# Minibinder swaps against Glr0006

The target is Glr0006, a protein from Cyanophyceae; the sequence used here may be a single domain of it. Its site combines a short strand with nearby loops and helices, and the starting design is a 94-residue minibinder that lays two helices across it.

Target sequence: MEQSITENLWWVIPGKLGGVRKPTEAEIAELQASGVGGIVSVMDDPGNLDLYERAGLPYRWLPVKGGTAPTREQITQLQDFVEEQNALGAGVAVHCTSGRRRTGTFLAAYLIAQSHSSEEALQIVQTANPDVELREAQIEFLRNFARP

Starting binder: QEEEERLERIARRALRYIRRQARFAARALRRARRHGGHGRHYYRYLYSLLSFLESRLESLKKRYPRYFKDNSDAESLQRFLSRFRRRLQRLLSR

Predicted structure:
Amino acid sequence: MEQSITENLWWVIPGKLGGVRKPTEAEIAELQASGVGGIVSVMDDPGNLDLYERAGLPYRWLPVKGGTAPTREQITQLQDFVEEQNALGAGVAVHCTSGRRRTGTFLAAYLIAQSHSSEEALQIVQTANPDVELREAQIEFLRNFARP
Amino acid sequence: QEEEERLERIARRALRYIRRQARFAARALRRARRHGGHGRHYYRYLYSLLSFLESRLESLKKRYPRYFKDNSDAESLQRFLSRFRRRLQRLLSR
């Protein structure tokens, strides 16, 4: 059962960074009305990038295979894009297909990079979206990423 | 005509979203107060979320004035958001 995109959108840093499922073309305007001015796809499929380009929606593609963790470089690229968009007053939404596991991993990693512990980052992600269930590889990545 | 119906649907869905997020935040606050084990960052996150939802609702009322004129659900939600944000502010203030 598919929710509307506005019901699916969840914020880990309200107005600045959140997660969402893969939007349809028609749903882009609803995302923008919700404060999303930049989008990051973490699907390993380039689907939707043409839609974001045509809509004039700033975007980045940081592909990750389903069930796997991102790289440290991809987190750096996410940080750069989020900081750029937030400086313009725009919120950023990260999506994969369902907007849960890969998306949740990127958002938690961002929070860790913002000086949260891995426990604090996961608490925020779980509060924002109780349906997030990370895979073992993703949890291990976050644990290692949190090391100084 | 069709455009007006489309805009109304967007506004109605956005209002429902804000209500759902407000309810999640309220439950999260009650659980955190009852059980402990949450740092100041967690309460700050909840406060930020409620503040954002309040701001979002104001923006929606301005963007979709026909839908929100005399909308008792939106007015009740505004009061709910304001009450819980103030409760969190007090908790964060010592």
């Amino acid at each position: 059962m598919e929710q509307s995109i506005t019901e699916n959108l969840w914020w880990v840093i309200p107005g600045k960074l959140g997660g969402v499922r893969k939007p349809t073309e028609a749903e882009i305007a609803e995302l923008q009305a919700s404060g999303v001015g930049g989008i990051v796809s973490v699907m390993d499929d380039p689907g939707n990038l043409d839609l974001y380009e045509r809509a004039g929606l700033p975007y980045r593609w940081l592909p990750v295979k389903g069930g796997t963790a991102p790289t440290r470089e991809q987190i750096t690229q996410l940080q750069d894009f989020v900081e750029e968009q937030n400086a313009l007053g725009a919120g950023v939404a990260v999506h994969c297909t369902s907007g849960r596991r890969r998306t949740g991993t990127f958002l938690a990693a961002y929070l860790i990079a913002q000086s949260h512990s891995s426990e604090e980052a996961l608490q925020i992600v779980q509060t924002a979206n109780p349906d997030v269930e990370l895979r073992e590889a993703q949890i291990e990545f976050l644990r290692n990423f949190a090391r100084p | 005509q069709e455009e007006e119906e489309r805009l109304e649907r967007i506004a109605r869905r956005a209002l429902r979203y804000i209500r759902r997020q407000a309810r999640f935040a309220a439950r999260a606050l009650r659980r955190a107060r009852r059980h402990g084990g949450h740092g100041r960052h967690y309460y700050r996150y909840l406060y930020s979320l409620l503040s954002f939802l309040e701001s979002r609702l104001e923006s929606l009322k301005k963007r979709y004035p026909r839908y929100f004129k005399d909308n008792s659900d939106a007015e009740s939600l505004q009061r709910f958001l304001s009450r819980f944000r103030r409760r969190l502010q007090r908790l964060l203030s010592r």

All structures and effects on binding here are predictions, not measurements, and may be mistaken.

The middle of the site is largely nonpolar, formed by target L9, W11, V12, P14 and G15. Around it lie target T6 and E7, a helical stretch from A29 to S34, and another helix carrying Q123, T127 and A128. At the start, binder helix 1 meets target T6, E7, L9 and E30, while helix 2 runs from target T127 across P14 to A33. Each round applies its swaps to the baseline, the best design so far, and is judged against it.

## Round 1: F24K

Binder F24, in helix 1, only grazes target P130. Lysine here is predicted to be helpful, and F24K enters the baseline.

K24 hydrogen-bonds to the backbone of target A128, while binder R56 stops resting against target S34. A flexible polar side chain probably suits this edge better than a ring with little to cover.

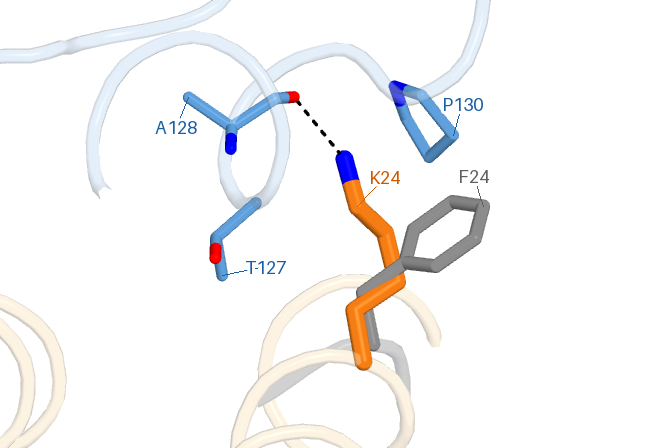
F24K near target T127, A128 and P130, with the old side chain gray, the new one orange and target residues blue. Throughout, dashed lines are the polar contacts of just the one model drawn; a bond that most other predictions lack is treated as absent in the text.

## Round 2: I10F

Binder I10, early in helix 1, has no lasting contact with the target. The swap is predicted to be advantageous and is carried forward.

F10 lies against target Q32 and A33, suggesting that the longer side chain reaches a surface isoleucine cannot. Binder A14, R16 and Y17 gain contacts with target A33, E30 and S34, respectively. Some contacts at the opposite end disappear, including the bond from binder K24 to target A128.

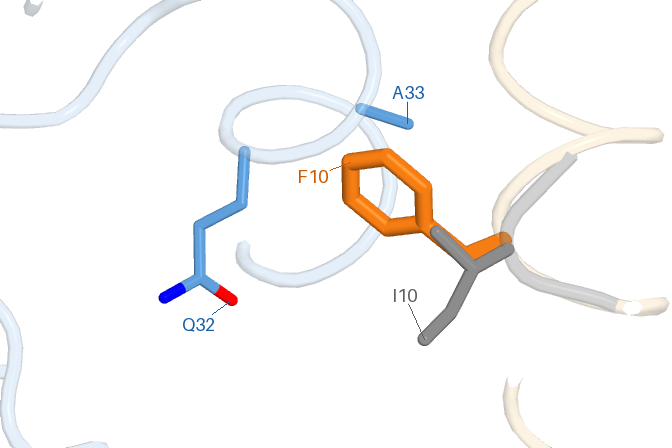
I10F with target Q32 and A33, the old binder laid onto the new pose.

## Round 3: Y45V

Binder Y45, in helix 2, hydrogen-bonds to the backbone of target W11 and leans on target T127 and A128. Valine is predicted to be severely damaging, so the baseline stands.

The variant cannot be placed on the target with confidence. Valine lacks both the reach and the hydroxyl that apparently let tyrosine bridge the target's strand and helix.

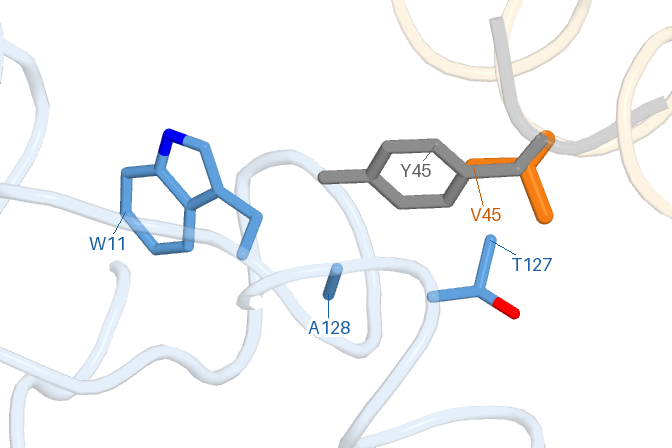
Y45V beside target W11, T127 and A128.

## Round 4: F10V+R56Q

Binder F10 covers target Q32 and A33, and binder R56, in helix 2, hydrogen-bonds to the backbone of that same alanine. Together the swaps are predicted to be harmful, and neither is kept.

V10 makes no stable contact and Q56 only brushes target S34. The binder shifts, trading contacts with target E30 and A33 for others at E7 and A128. Shorter side chains plausibly loosen the hold around target A33, though the two effects cannot be separated.

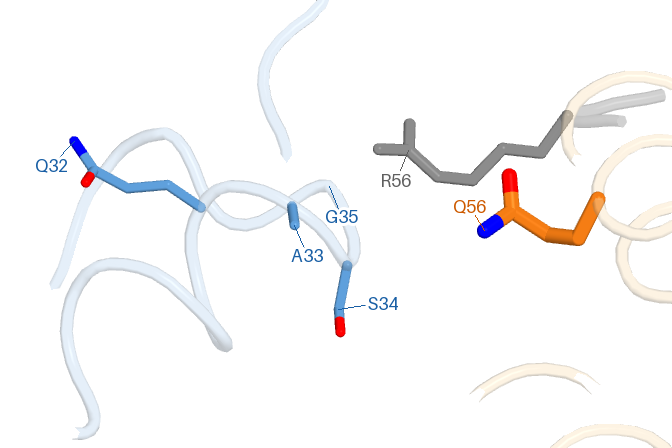
R56Q with target Q32, A33, S34 and G35.

## Round 5: R13S

In this baseline, binder R13 of helix 1 makes only glancing contact with target A29 and A33. The change to serine is predicted to be harmful and is dropped.

S13 just reaches target T6. The binder moves toward target E7 and L9, and its F10, A14 and R16 lose contacts with target Q32, A33 and E30. Serine may be too small, or too poor a helix former, to support this stretch.

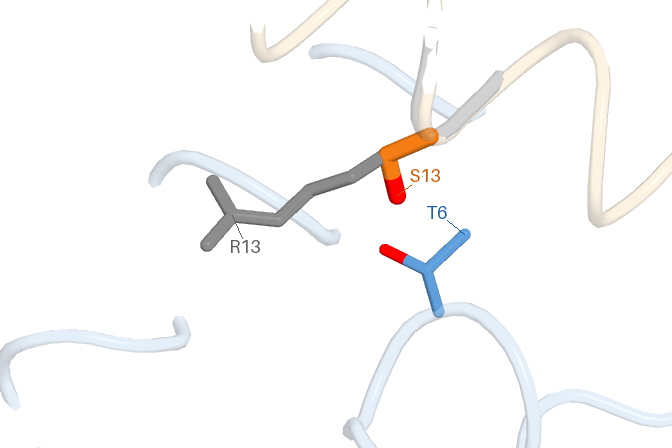
R13S with target T6, the old binder laid onto the new pose.

## Round 6: Y45S

Serine replaces binder Y45, which links the backbone of target W11 to target T127 and A128. This is predicted to be very harmful, and tyrosine stays.

S45 skims target T127 and makes no bond to W11. Binder R27, H41 and F52 also lose contacts with target E7, Q123 and W11. A hydroxyl seems of little use without a ring to hold it out to the strand.

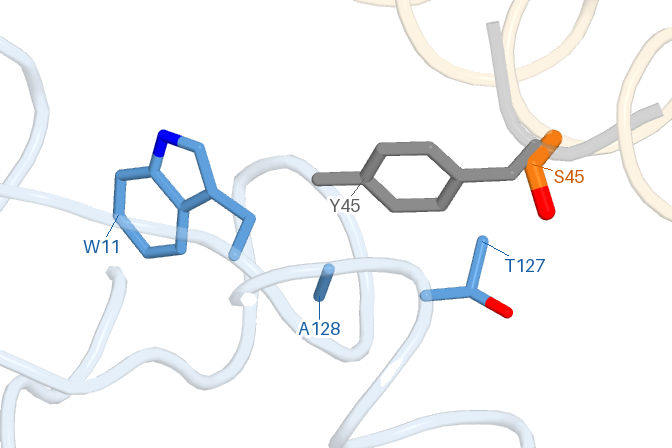
Y45S beside target W11, T127 and A128.

## Round 7: H41P

Binder H41, near the start of helix 2, rests against target Q123. Proline is predicted to be damaging, leaving the baseline unchanged.

P41 has no consistent target partner. The lost contact may explain the result, and proline, which lacks a backbone NH, could also disturb the helix one turn before binder Y45.

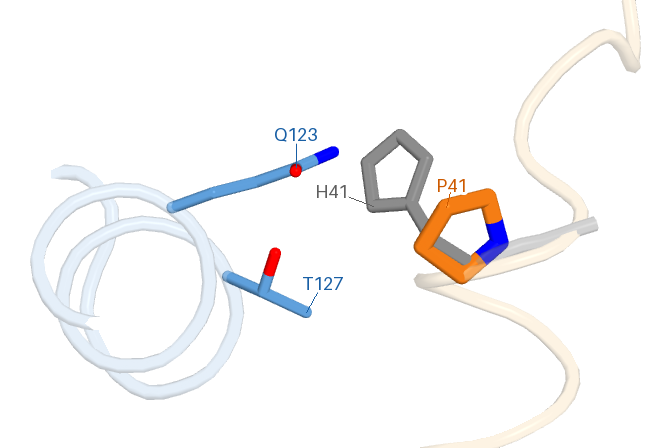
H41P near target Q123 and T127.

## Round 8: Y17D+L49A

Binder Y17, in helix 1, sits among target T6, L9 and S34 and hydrogen-bonds to target W11. Binder L49, in helix 2, lightly touches target W11 and P14. The pair is predicted to be highly damaging and is discarded.

No reliable binding arrangement emerges. Both swaps remove nonpolar bulk from the middle of the interface, and aspartate adds a charge that is probably costly to bury. Either or both could be responsible.

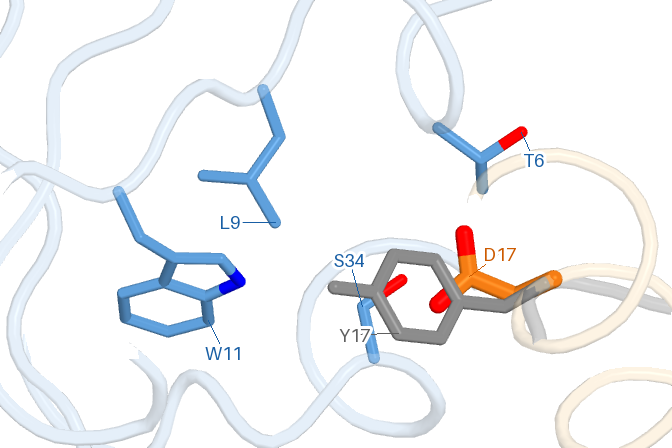
Y17D with target T6, L9, W11 and S34, the variant laid onto the earlier design's pose.

## Round 9: R56I

Binder R56 donates a hydrogen bond to the backbone of target A33. Isoleucine in its place is predicted to be very harmful, so arginine remains.

I56 has no steady partner, and the binder shifts. Its Y45 gains contact with target V12 and P14, but helix 1 loses contacts with target E30, Q32 and A33. Arginine likely tethers this end of the interface, which isoleucine, with no side-chain donor, cannot do. The shorter glutamine in round 4 also misses this bond.

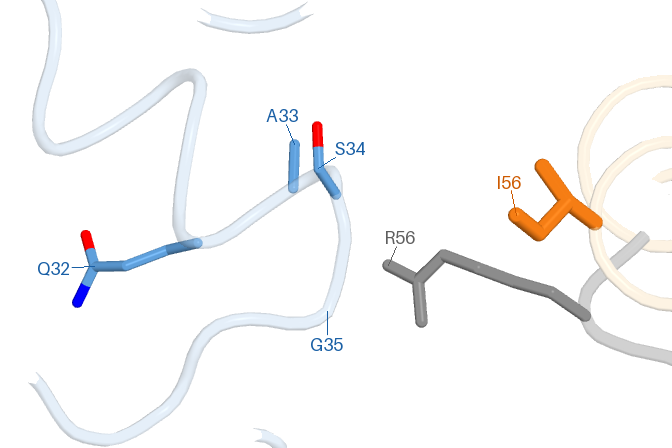
R56I with target Q32, A33, S34 and G35.

## Round 10: Y45F

This swap removes only the hydroxyl from binder Y45, which bonds to the target W11 backbone and lies against target T127 and A128. It is predicted to be severely damaging and is not adopted.

The model finds no convincing placement for the binder. Taken with the valine and serine results, this suggests that the position needs ring and hydroxyl together, one to span the gap and the other to bond.

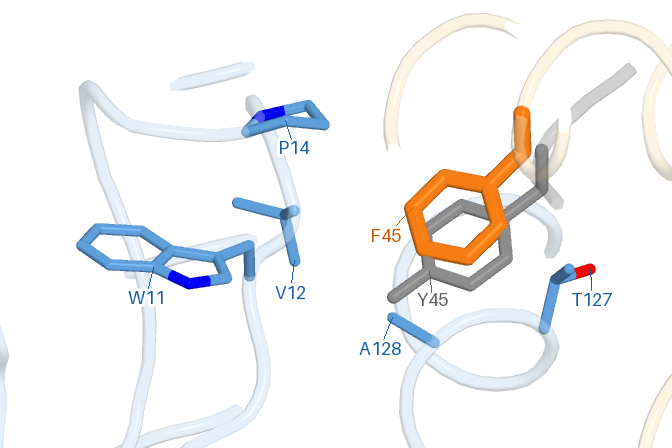
Y45F among target W11, V12, P14, T127 and A128.

## Round 11: R20E+R27E

On binder helix 1, R20 hydrogen-bonds to target T6 and R27 forms a salt bridge with target E7. Reversing both charges is predicted to be tolerated, with no real change, and the baseline is retained.

Neither glutamate holds a target contact. The binder shifts so that its R16 pairs with target E7 instead of E30, and its F10 meets target E30 instead of Q32. These replacement contacts may offset the losses.

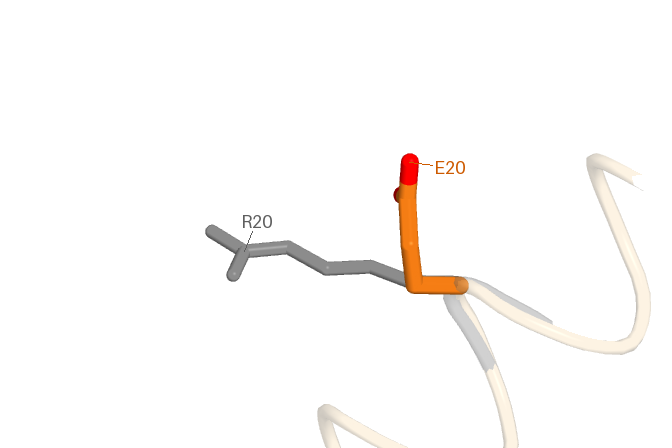
R20E, the old binder laid onto the new pose, with no target residue close enough to draw.

## Round 12: R16N+Y45V

Binder R16, in helix 1, forms a salt bridge with target E30, while binder Y45 engages target W11, T127 and A128. The combination is predicted to be very harmful and is set aside.

The complex has no dependable pose. Y45V does the same alone, so the result says little about asparagine at binder position 16.

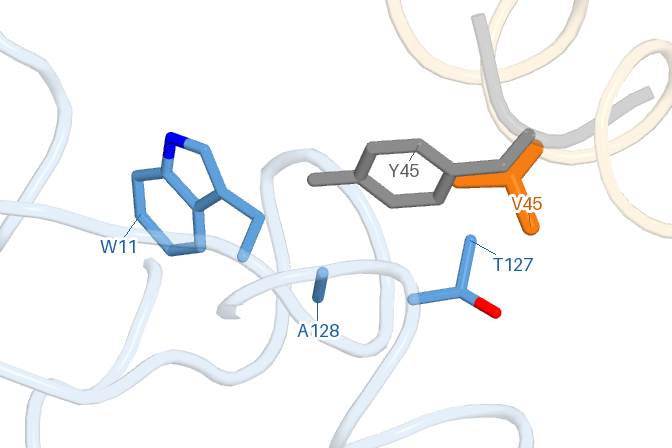
Y45V with target W11, T127 and A128.

## Round 13: A28R+F52W

Binder A28, in helix 1, has no regular target contact, and binder F52, in helix 2, covers target W11, P14 and G15. These swaps are predicted to be strongly advantageous, and both join the baseline.

R28 hydrogen-bonds to the backbone of target T127, and W52 covers the same residues as phenylalanine. Binder Q21 and K24 give up bonds to the backbone of target T6 and E7. The gain could come from arginine's reach, from a broader ring over the proline and glycine, or from both, as neither swap is tested alone.

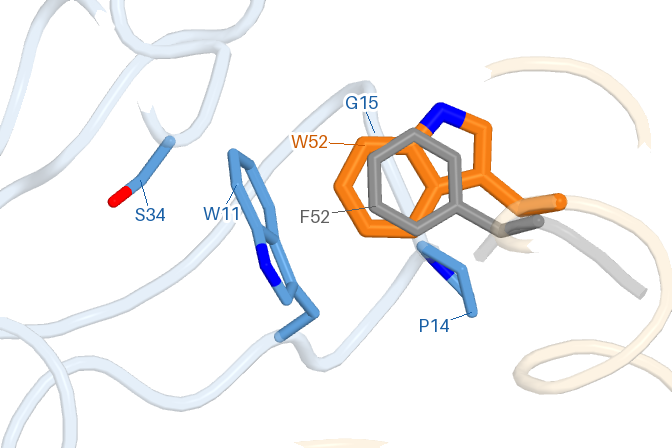
F52W with target W11, P14, G15 and S34.

## Round 14: S48D

Binder S48, in helix 2, makes marginal contact with target P14. Aspartate is predicted to be harmless but brings no gain, so serine stays.

D48 touches target P14 just as lightly. The position probably has enough access to water to accommodate a small charged group.

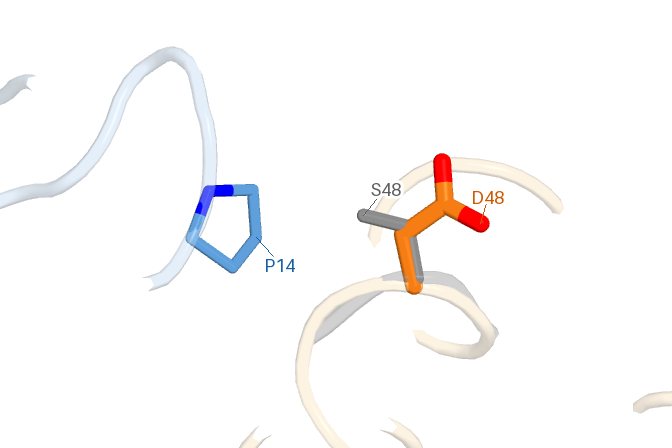
S48D next to target P14.

## Round 15: F10W+L49E

Binder F10 lies on target Q32 and A33, and binder L49 now sits against target P14. The double swap is predicted to be highly damaging, and the baseline holds.

The binder's position becomes uncertain. Tryptophan may be too bulky for its spot, or glutamate may be poorly suited to the nonpolar proline ring. This round cannot tell the two apart.

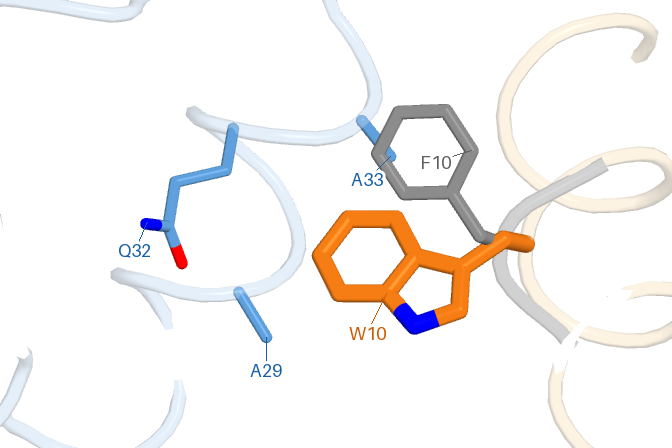
F10W near target A29, Q32 and A33.

## Round 16: R13W

In the current baseline, binder R13 lies along target E30 and A33 and forms a salt bridge with that glutamate. Tryptophan is predicted to be very harmful and is not kept.

No trustworthy pose is found, so there are no contacts to explain the loss. One possibility is that the large, rigid ring cannot fit where the flexible arginine does.

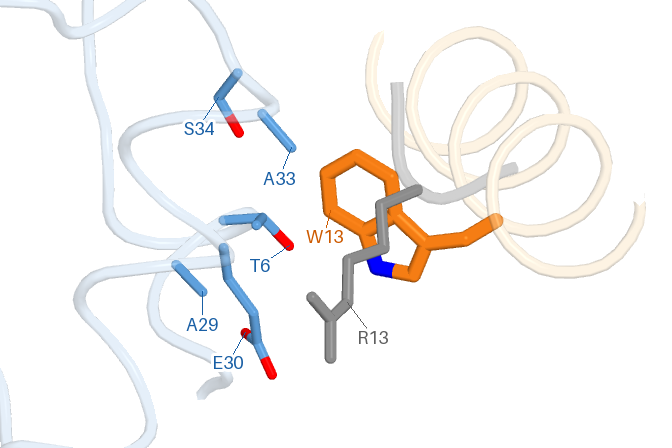
R13W among target T6, A29, E30, A33 and S34.

## Round 17: R13L

Leucine replaces binder R13, which touches target A33 and pairs with target E30. The swap is predicted to be tolerated, about level with the baseline, which keeps arginine.

L13 stays against target A33 without the salt bridge, and binder K24 regains a bond to the target E7 backbone. Charge therefore looks dispensable here. Across serine, tryptophan and leucine, what seems to matter is a helix-friendly side chain that reaches the target without crowding it.

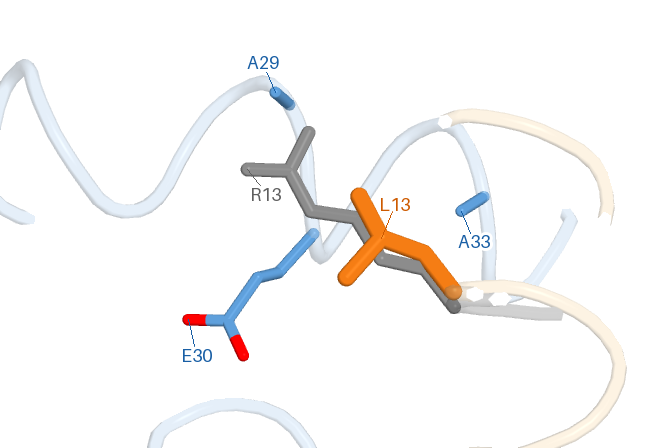
R13L with target A29, E30 and A33.

## The best design

The best design overall is the round 13 baseline, which carries I10F+F24K+A28R+F52W. Together these swaps are predicted to be highly advantageous over the start, and the interface is modelled with confidence.

Final binder: QEEEERLERFARRALRYIRRQARKAARRLRRARRHGGHGRHYYRYLYSLLSWLESRLESLKKRYPRYFKDNSDAESLQRFLSRFRRRLQRLLSR

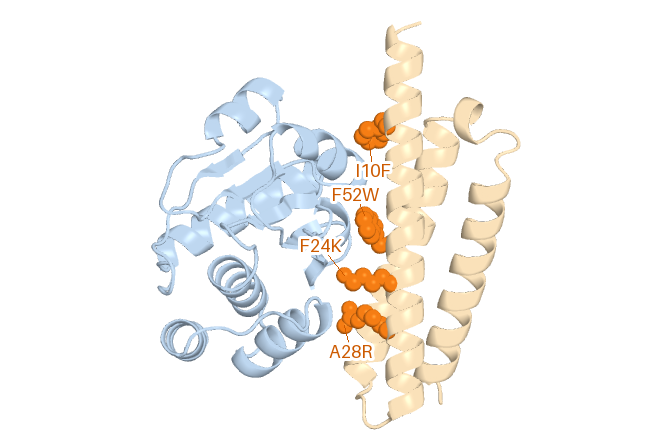
The whole final complex, with the target pale blue, the binder pale orange and side chains that differ from the start as orange spheres.

## What this target wants

The predictions favor aromatic side chains over the middle of the site. The clearest requirement is tyrosine at binder position 45, bonded to the target W11 backbone. Binder Y17, L49 and W52 cover the neighboring surface around target L9, W11 and P14, although each is varied only in a pair.

Along the target helix bearing A33, the predictions favor phenylalanine at binder position 10, arginine or leucine at 13, and arginine at 56 to reach the backbone. On the opposite side they favor histidine at binder position 41 and lysine at 24. Binder R28, bonded to target T127, is favored in combination with W52. Binder positions 20, 27 and 48 appear to accept negative charge.

The predictions argue against replacing binder Y45, even with phenylalanine, and against serine or tryptophan at 13, proline at 41 and isoleucine at 56. Acidic residues at binder positions 17 and 49 also look risky, though that evidence comes only from paired swaps.